The target was a fibronectin type III domain-containing protein.

Target sequence: MKLIKAGTSALNADGLIAKSEYVEGKMTANANFPTPNPKITDVTAAREALVAAVAKAESRAIADIAVRNELAEVLRTLLVNLARYVNNVAGGDVNMALTSGFELAKKPEPTSHLNPPVKLEARVSDFEGCVDLLWKRVEDARMYQVYINDADPSDPSKWQMVAVSSKAKARITDLVPGKFYSFRVTALGRIGEGPASDVVSGRAA

Starting nanobody, numbered sequentially along the chain: QLQLVESGGGLVQAGGSMRLSCAASRNINLDIGGWHRQAPGKQRELVAKISVKHIIYADSVKGRFTISRDNTKNTVYLQMNSLKVEDTAVYYCAALIGFDVDKQWGQGTQVTVSS

A model of the two together, with the target as the first chain:
Amino acid sequence: MKLIKAGTSALNADGLIAKSEYVEGKMTANANFPTPNPKITDVTAAREALVAAVAKAESRAIADIAVRNELAEVLRTLLVNLARYVNNVAGGDVNMALTSGFELAKKPEPTSHLNPPVKLEARVSDFEGCVDLLWKRVEDARMYQVYINDADPSDPSKWQMVAVSSKAKARITDLVPGKFYSFRVTALGRIGEGPASDVVSGRAA
Amino acid sequence: QLQLVESGGGLVQAGGSMRLSCAASRNINLDIGGWHRQAPGKQRELVAKISVKHIIYADSVKGRFTISRDNTKNTVYLQMNSLKVEDTAVYYCAALIGFDVDKQWGQGTQVTVSS
Repeated sequence: MKLIKAGTSALNADGLIAKSEYVEGKMTANANFPTPNPKITDVTAAREALVAAVAKAESRAIADIAVRNELAEVLRTLLVNLARYVNNVAGGDVNMALTSGFELAKKPEPTSHLNPPVKLEARVSDFEGCVDLLWKRVEDARMYQVYINDADPSDPSKWQMVAVSSKAKARITDLVPGKFYSFRVTALGRIGEGPASDVVSGRAA
Repeated sequence: QLQLVESGGGLVQAGGSMRLSCAASRNINLDIGGWHRQAPGKQRELVAKISVKHIIYADSVKGRFTISRDNTKNTVYLQMNSLKVEDTAVYYCAALIGFDVDKQWGQGTQVTVSS
């Protein structure tokens, strides 16, 4: 269960600097999280590099802006991975997770502004044991979660998440060649997980 | 709704000093505070920026200007020393609150440096 979120996807360089300072303060010497992964020192180093790059990018030179953006993504990735570490270690303990400095995750719920993916198609892949899925991009989606069911698609207990994709397509691997599977996709955005697509059936190659 | 109010501007002779203040309209911690300025006919440019652990200055003001903050008053300061005529501009306070991507701006305060 995801208790906290990184909260970094919409942050620019200044936001990432501020967020990393706050989280570092909460994670340093935190008895709940004695072996953080990534290391807090890696977060510190990435922030310091980004601060230098922000100062240099005030020149507005294209190369300096590119370096700043690259270093912002390094820091963003470290914070995302640190939030995953916190969720894993906390293991459902909300009070423990909150000591990290990361924000509570909102529960996924149907909302009026994040639509279900439409035109989901399952195609036979060029690769053995795979199914290729395509769908129409959802407005305001940041990524998509793909669910698989190898049994009755009307049984809600048989659906499992099998992939996450930043694009409106995914290749599902490690399936039994020739076997049919059911798939559905949800969009994930700022407001959480949206409603599921229609179910499609696809045969692994 | 956050509002930022600048104060401390005015007329000063070259070589003089002036201190600008920027106060938030409510009692909240500022995660990043900063000062920008805009001279007539020019684009708004960064002067100084301050986070919890880092300070950044524009090259044109290094050694002359000092940014600081008082979180108990939710206020960011800009101490300007050795002022030059080219420092004449409207100075704007900016703040980033709660890691939000939207920067909040004050209405600006005029600084005029006479020769």

All structures and binding outcomes here were computed, not measured.

The first variant put glycine in place of the binder's His54, a CDR2 residue that hydrogen-bonded to the target's Arg47 and lay against both Arg47 and Val51. Predicted affinity decreased, and the starting design remained the current lead. The variant could not be placed reliably on the target. Glycine has no side chain, so it probably gave up both the polar contact and the packing.

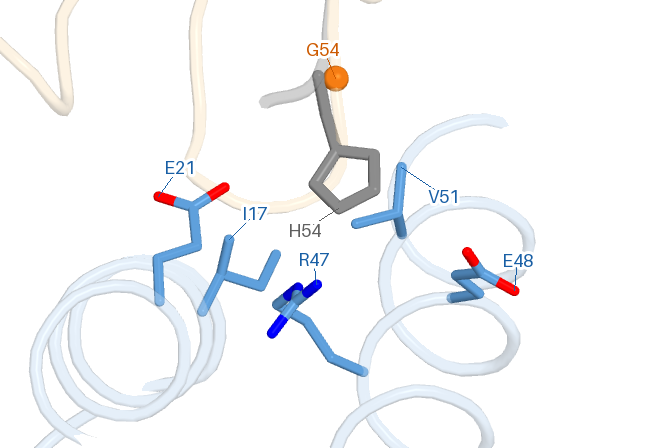
Glycine in place of His54, overlaid on the earlier pose near target Arg47 and Val51, with the old side chain gray, the new residue orange and target residues blue. Here and below, any dashes link polar atoms that lie close in one sampled model; the description keeps to bonds found in a majority of the models.

In CDR3, tyrosine was tried in place of Lys103, which only grazed the target's Asp14. This variant was expected to be a stronger binder and became the current lead. Tyr103 hydrogen-bonded to Asp14 and rested against it. A rigid ring presenting a hydroxyl seemed to serve that carboxylate better than a flexible lysine, despite the lysine's complementary charge.

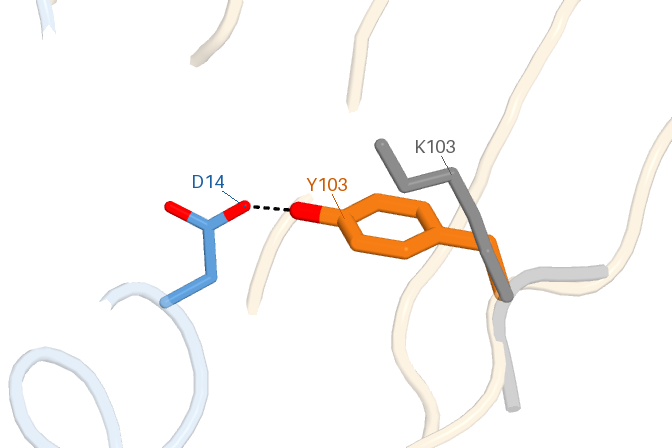
Tyrosine in place of Lys103 beside target Asp14, with the old binder overlaid on the new pose.

Phenylalanine in place of Tyr103 then removed the hydroxyl from the side chain bonded to the target's Asp14. Predicted affinity was far lower, and no dependable binding arrangement emerged. Because the two residues differ only by that hydroxyl, the comparison suggested that the hydrogen bond mattered and the ring alone was insufficient.

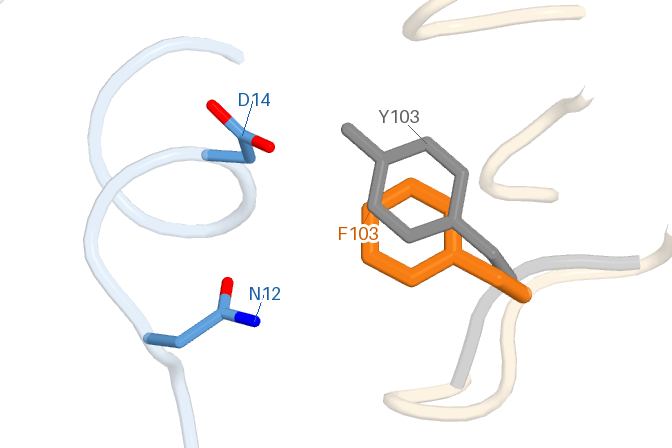
Phenylalanine in place of Tyr103, overlaid on the earlier pose near target Asn12 and Asp14.

The next variant carried tryptophan in place of His54, the binder's contact with target Arg47 and Val51. It came out far behind in the prediction, and its placement was uncertain. The larger ring system may not have fitted against the helix. Together with the glycine result, this pointed to a site suited to histidine's moderate size and polarity.

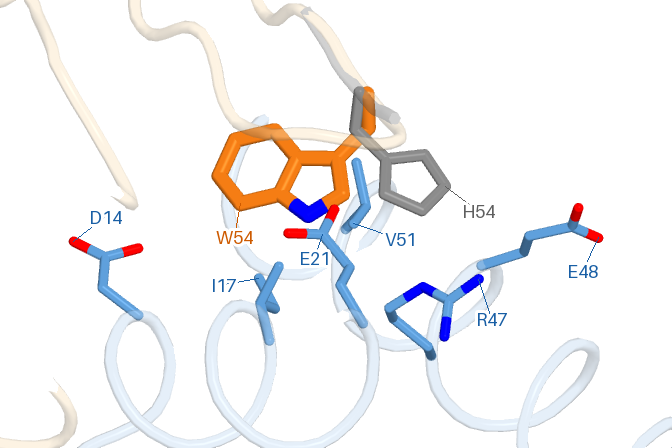
Tryptophan in place of His54, overlaid on the earlier pose near target Arg47, Glu48 and Val51.

Phenylalanine in place of Leu96 changed a CDR3 residue that sat against the target's Asp14. The substitution was computed to be strongly unfavorable. There was no trustworthy model of the new contacts, but a broad, rigid ring may have crowded the area where binder Lys49 and Tyr103 also met Asp14.

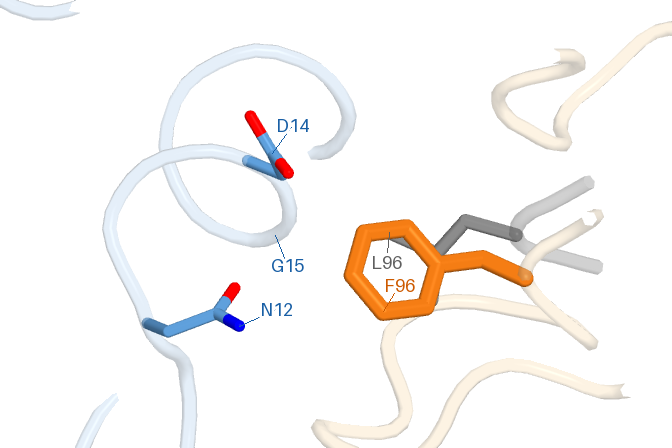
Phenylalanine in place of Leu96, near target Asn12, Asp14 and Gly15.

Back in CDR2, aspartate went in place of Val52, whose backbone hydrogen-bonded to the target's Glu21. Predicted affinity increased, and Asp52 joined Tyr103 in the current lead. It kept the backbone bond and added packing against Glu21, although this brought like charges close together. Meanwhile, binder Lys53 lost both its salt bridge to target Glu24 and its close approach to the positively charged target Arg47. The added packing and relief of that repulsion may have outweighed the costs, but these mixed changes offered no clear explanation.

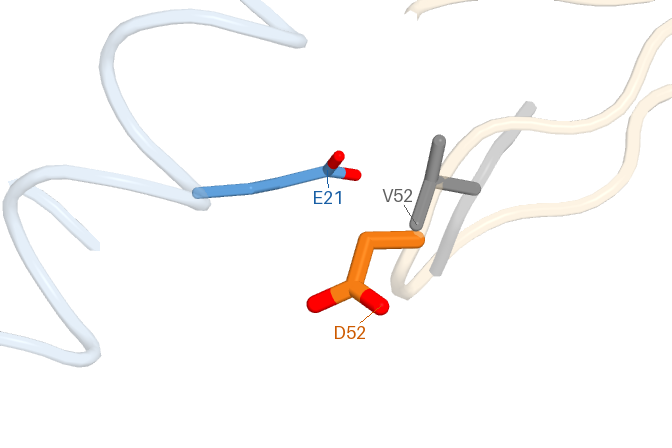
Aspartate in place of Val52, beside target Glu21.

Another variant had proline in place of Leu96, again altering the CDR3 side chain next to target Asp14. Predicted affinity decreased sharply, and the complex could not be modelled with confidence. Proline restricts the backbone and lacks an amide hydrogen, so it may have distorted the base of the loop. Neither replacement tried here appeared to preserve the fit that leucine allowed.

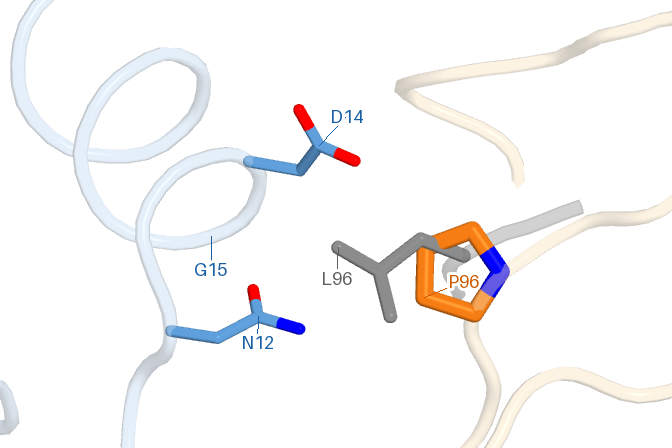
Proline in place of Leu96, overlaid on the earlier pose near target Asn12, Asp14 and Gly15.

Further along CDR3, leucine was put in place of Phe99, whose ring lay against the target's Ala18, Lys19 and Tyr22. The result was expected to be a weaker binder. Leu99 still reached Ala18 and Lys19 but no longer met Tyr22. Both side chains are hydrophobic, so phenylalanine's advantage probably came from its greater reach and its contact with another aromatic ring.

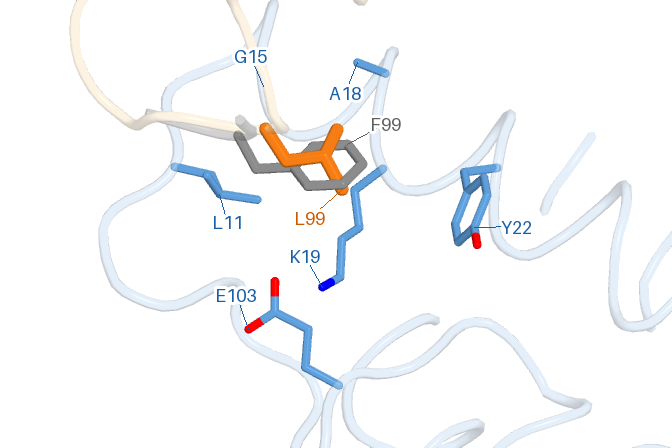
Leucine in place of Phe99, with target residues including Ala18, Lys19 and Tyr22.

Histidine in place of Lys53 altered a CDR2 residue that leaned on the target's Glu21 and hydrogen-bonded to it through the backbone. This variant fell far behind the current lead in the prediction, with no reliable placement. A backbone bond can in principle survive a substitution, so the side chain probably mattered too. Lysine's flexibility and positive charge may have suited the acidic surroundings better than a mostly neutral ring.

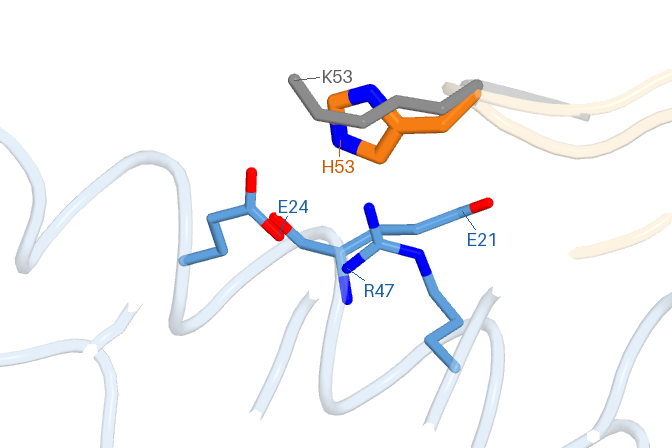
Histidine in place of Lys53, overlaid on the earlier pose near target Glu21, Glu24 and Arg47.

In CDR1, tyrosine went in place of Asp31, which made only glancing contact with the target's Ala18. Predicted affinity was much higher, and Tyr31 was carried forward with Asp52 and Tyr103. The new side chain settled against Ala18. Elsewhere, binder Phe99 regained contact with target Leu11, while binder Leu96 and Val101 lost their contacts with target Asp14 and Ala10, respectively. An aromatic ring likely covered alanine's small nonpolar surface better than a carboxylate could, though the changes in CDR3 may also have contributed.

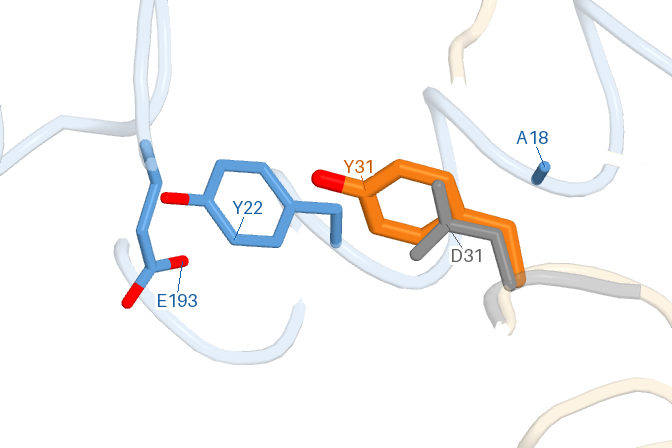
Tyrosine in place of Asp31 near target Ala18, Tyr22 and Glu193, with the old binder overlaid on the new pose.

Histidine was then tried in place of Asp52, which touched target Glu21 and bonded to it through the backbone. The substitution was computed to be unfavorable. His52 retained the backbone bond, but the packing disappeared and the binder shifted on the target. The bulkier ring may have been harder to seat beside Glu21.

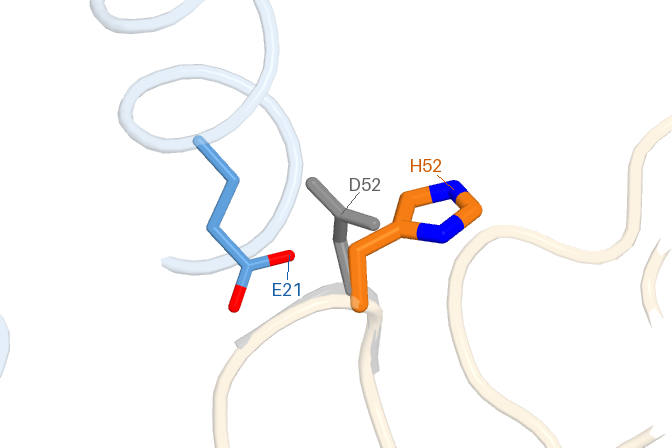
Histidine in place of Asp52, beside target Glu21.

Glycine in place of Arg26 removed a long CDR1 side chain that had no consistent contact with the target. Predicted affinity was essentially unchanged, and the current lead kept its arginine. The binder's position shifted, but Gly26 likewise found no lasting partner, suggesting that this side chain contributed little to the interface.

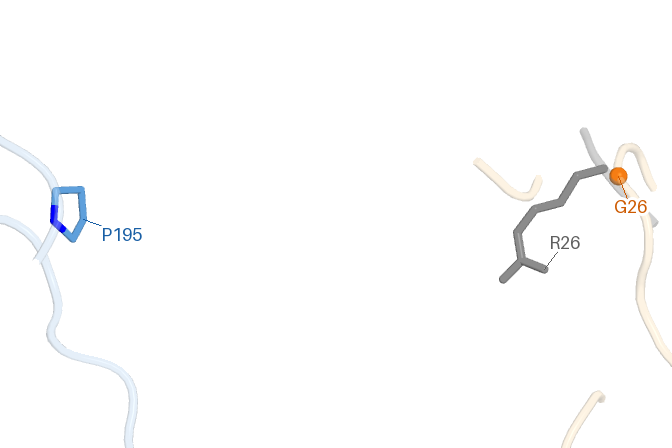
Glycine in place of Arg26, shown with target Pro195.

The next substitution was leucine in place of Asp100, a CDR3 residue that just brushed the target's Leu11. This variant was expected to be a much weaker binder. Leu100 made no persistent contact, and the binder moved: its Tyr31 lost target Ala18, its Phe99 lost target Leu11 and Ala18, and its Asp52 came close to the like charge of target Glu21. Aspartate may therefore have helped indirectly, by supporting a loop shape that kept other residues in position.

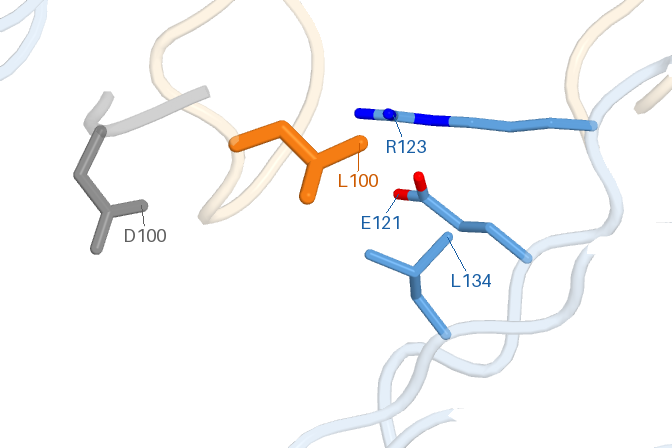
Leucine in place of Asp100, shown with target Glu121, Arg123 and Leu134 and the old binder overlaid on the new pose.

Aspartate in place of Ser51 changed a CDR2 side chain that hydrogen-bonded to the target's Glu21. Predicted affinity dropped steeply, and no credible bound arrangement was found. Serine's hydroxyl can donate a hydrogen bond to a carboxylate, whereas aspartate normally cannot, so the change probably replaced an attraction with a repulsion.

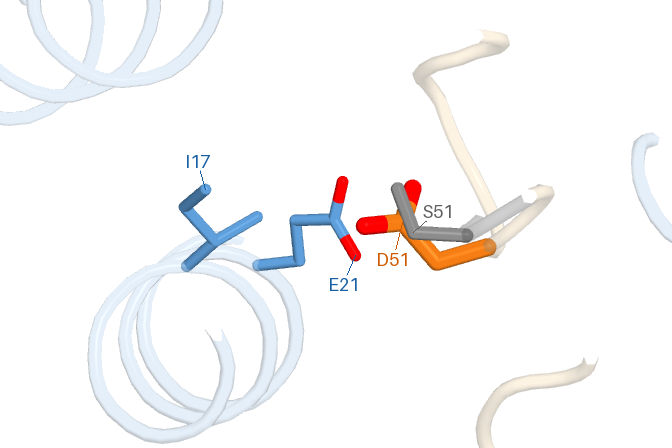
Aspartate in place of Ser51, overlaid on the earlier pose near target Ile17 and Glu21.

Asparagine in place of Asp52 removed the charge from a binder residue that lay against target Glu21 and made a backbone bond to it. The variant came out about level in the prediction, so Asp52 stayed. Asn52 kept the bond but lost the packing, while the binder shifted and its Leu96 again met target Asp14. With valine and histidine both ranking below aspartate, a compact polar side chain seemed to matter more here than a negative charge.

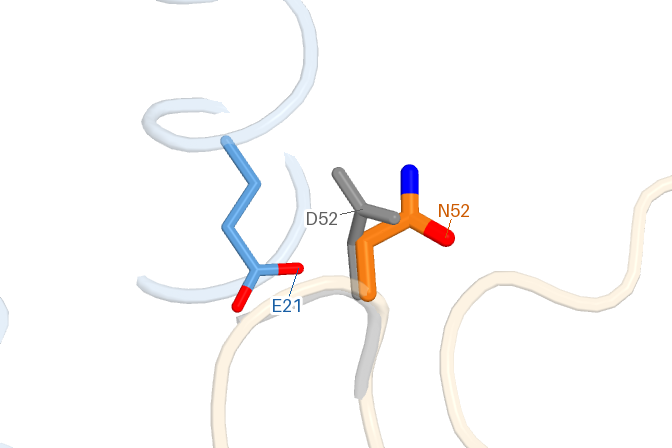
Asparagine in place of Asp52 beside target Glu21, with the old binder overlaid on the new pose.

The best design overall carried tyrosine in place of Asp31, aspartate in place of Val52 and tyrosine in place of Lys103. Its predicted affinity was far higher than that of the starting design, and its interface was modelled with confidence.

Final sequence: QLQLVESGGGLVQAGGSMRLSCAASRNINLYIGGWHRQAPGKQRELVAKISDKHIIYADSVKGRFTISRDNTKNTVYLQMNSLKVEDTAVYYCAALIGFDVDYQWGQGTQVTVSS

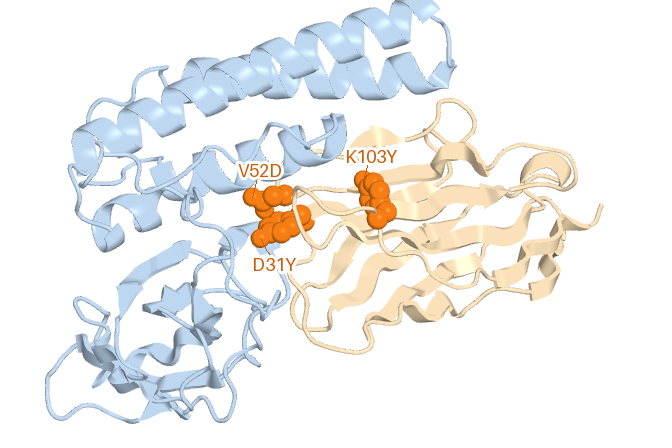
The whole final complex, with the target pale blue, the binder pale orange and the side chains that differ from the start as orange spheres.

Taken together, the predictions favored a binder that supplied hydrogen bond donors to the acidic residues on the target's helices and covered the nonpolar surface nearby. Target Asp14 took a salt bridge from binder Lys49 and a hydrogen bond from Tyr103. Target Glu21 was held by the binder's Ser51 hydroxyl and the backbone at positions 52 and 53, where a compact polar residue and lysine, respectively, fared best. Around target Ala18, aromatic rings were preferred at binder positions 31 and 99, alongside Ile32, and histidine suited binder position 54 opposite target Arg47. The binder's Leu46, Ile56 and Asn27 added contacts but, like Ile32 and Lys49, were never varied.

The predictions argued against an acid at binder position 51, histidine at 52 or 53, a much smaller or larger residue at 54, and phenylalanine or proline at 96. They also disfavored losing the ring at 99 or the hydroxyl at 103, and putting hydrophobic leucine in place of Asp100, even though that aspartate made little direct contact.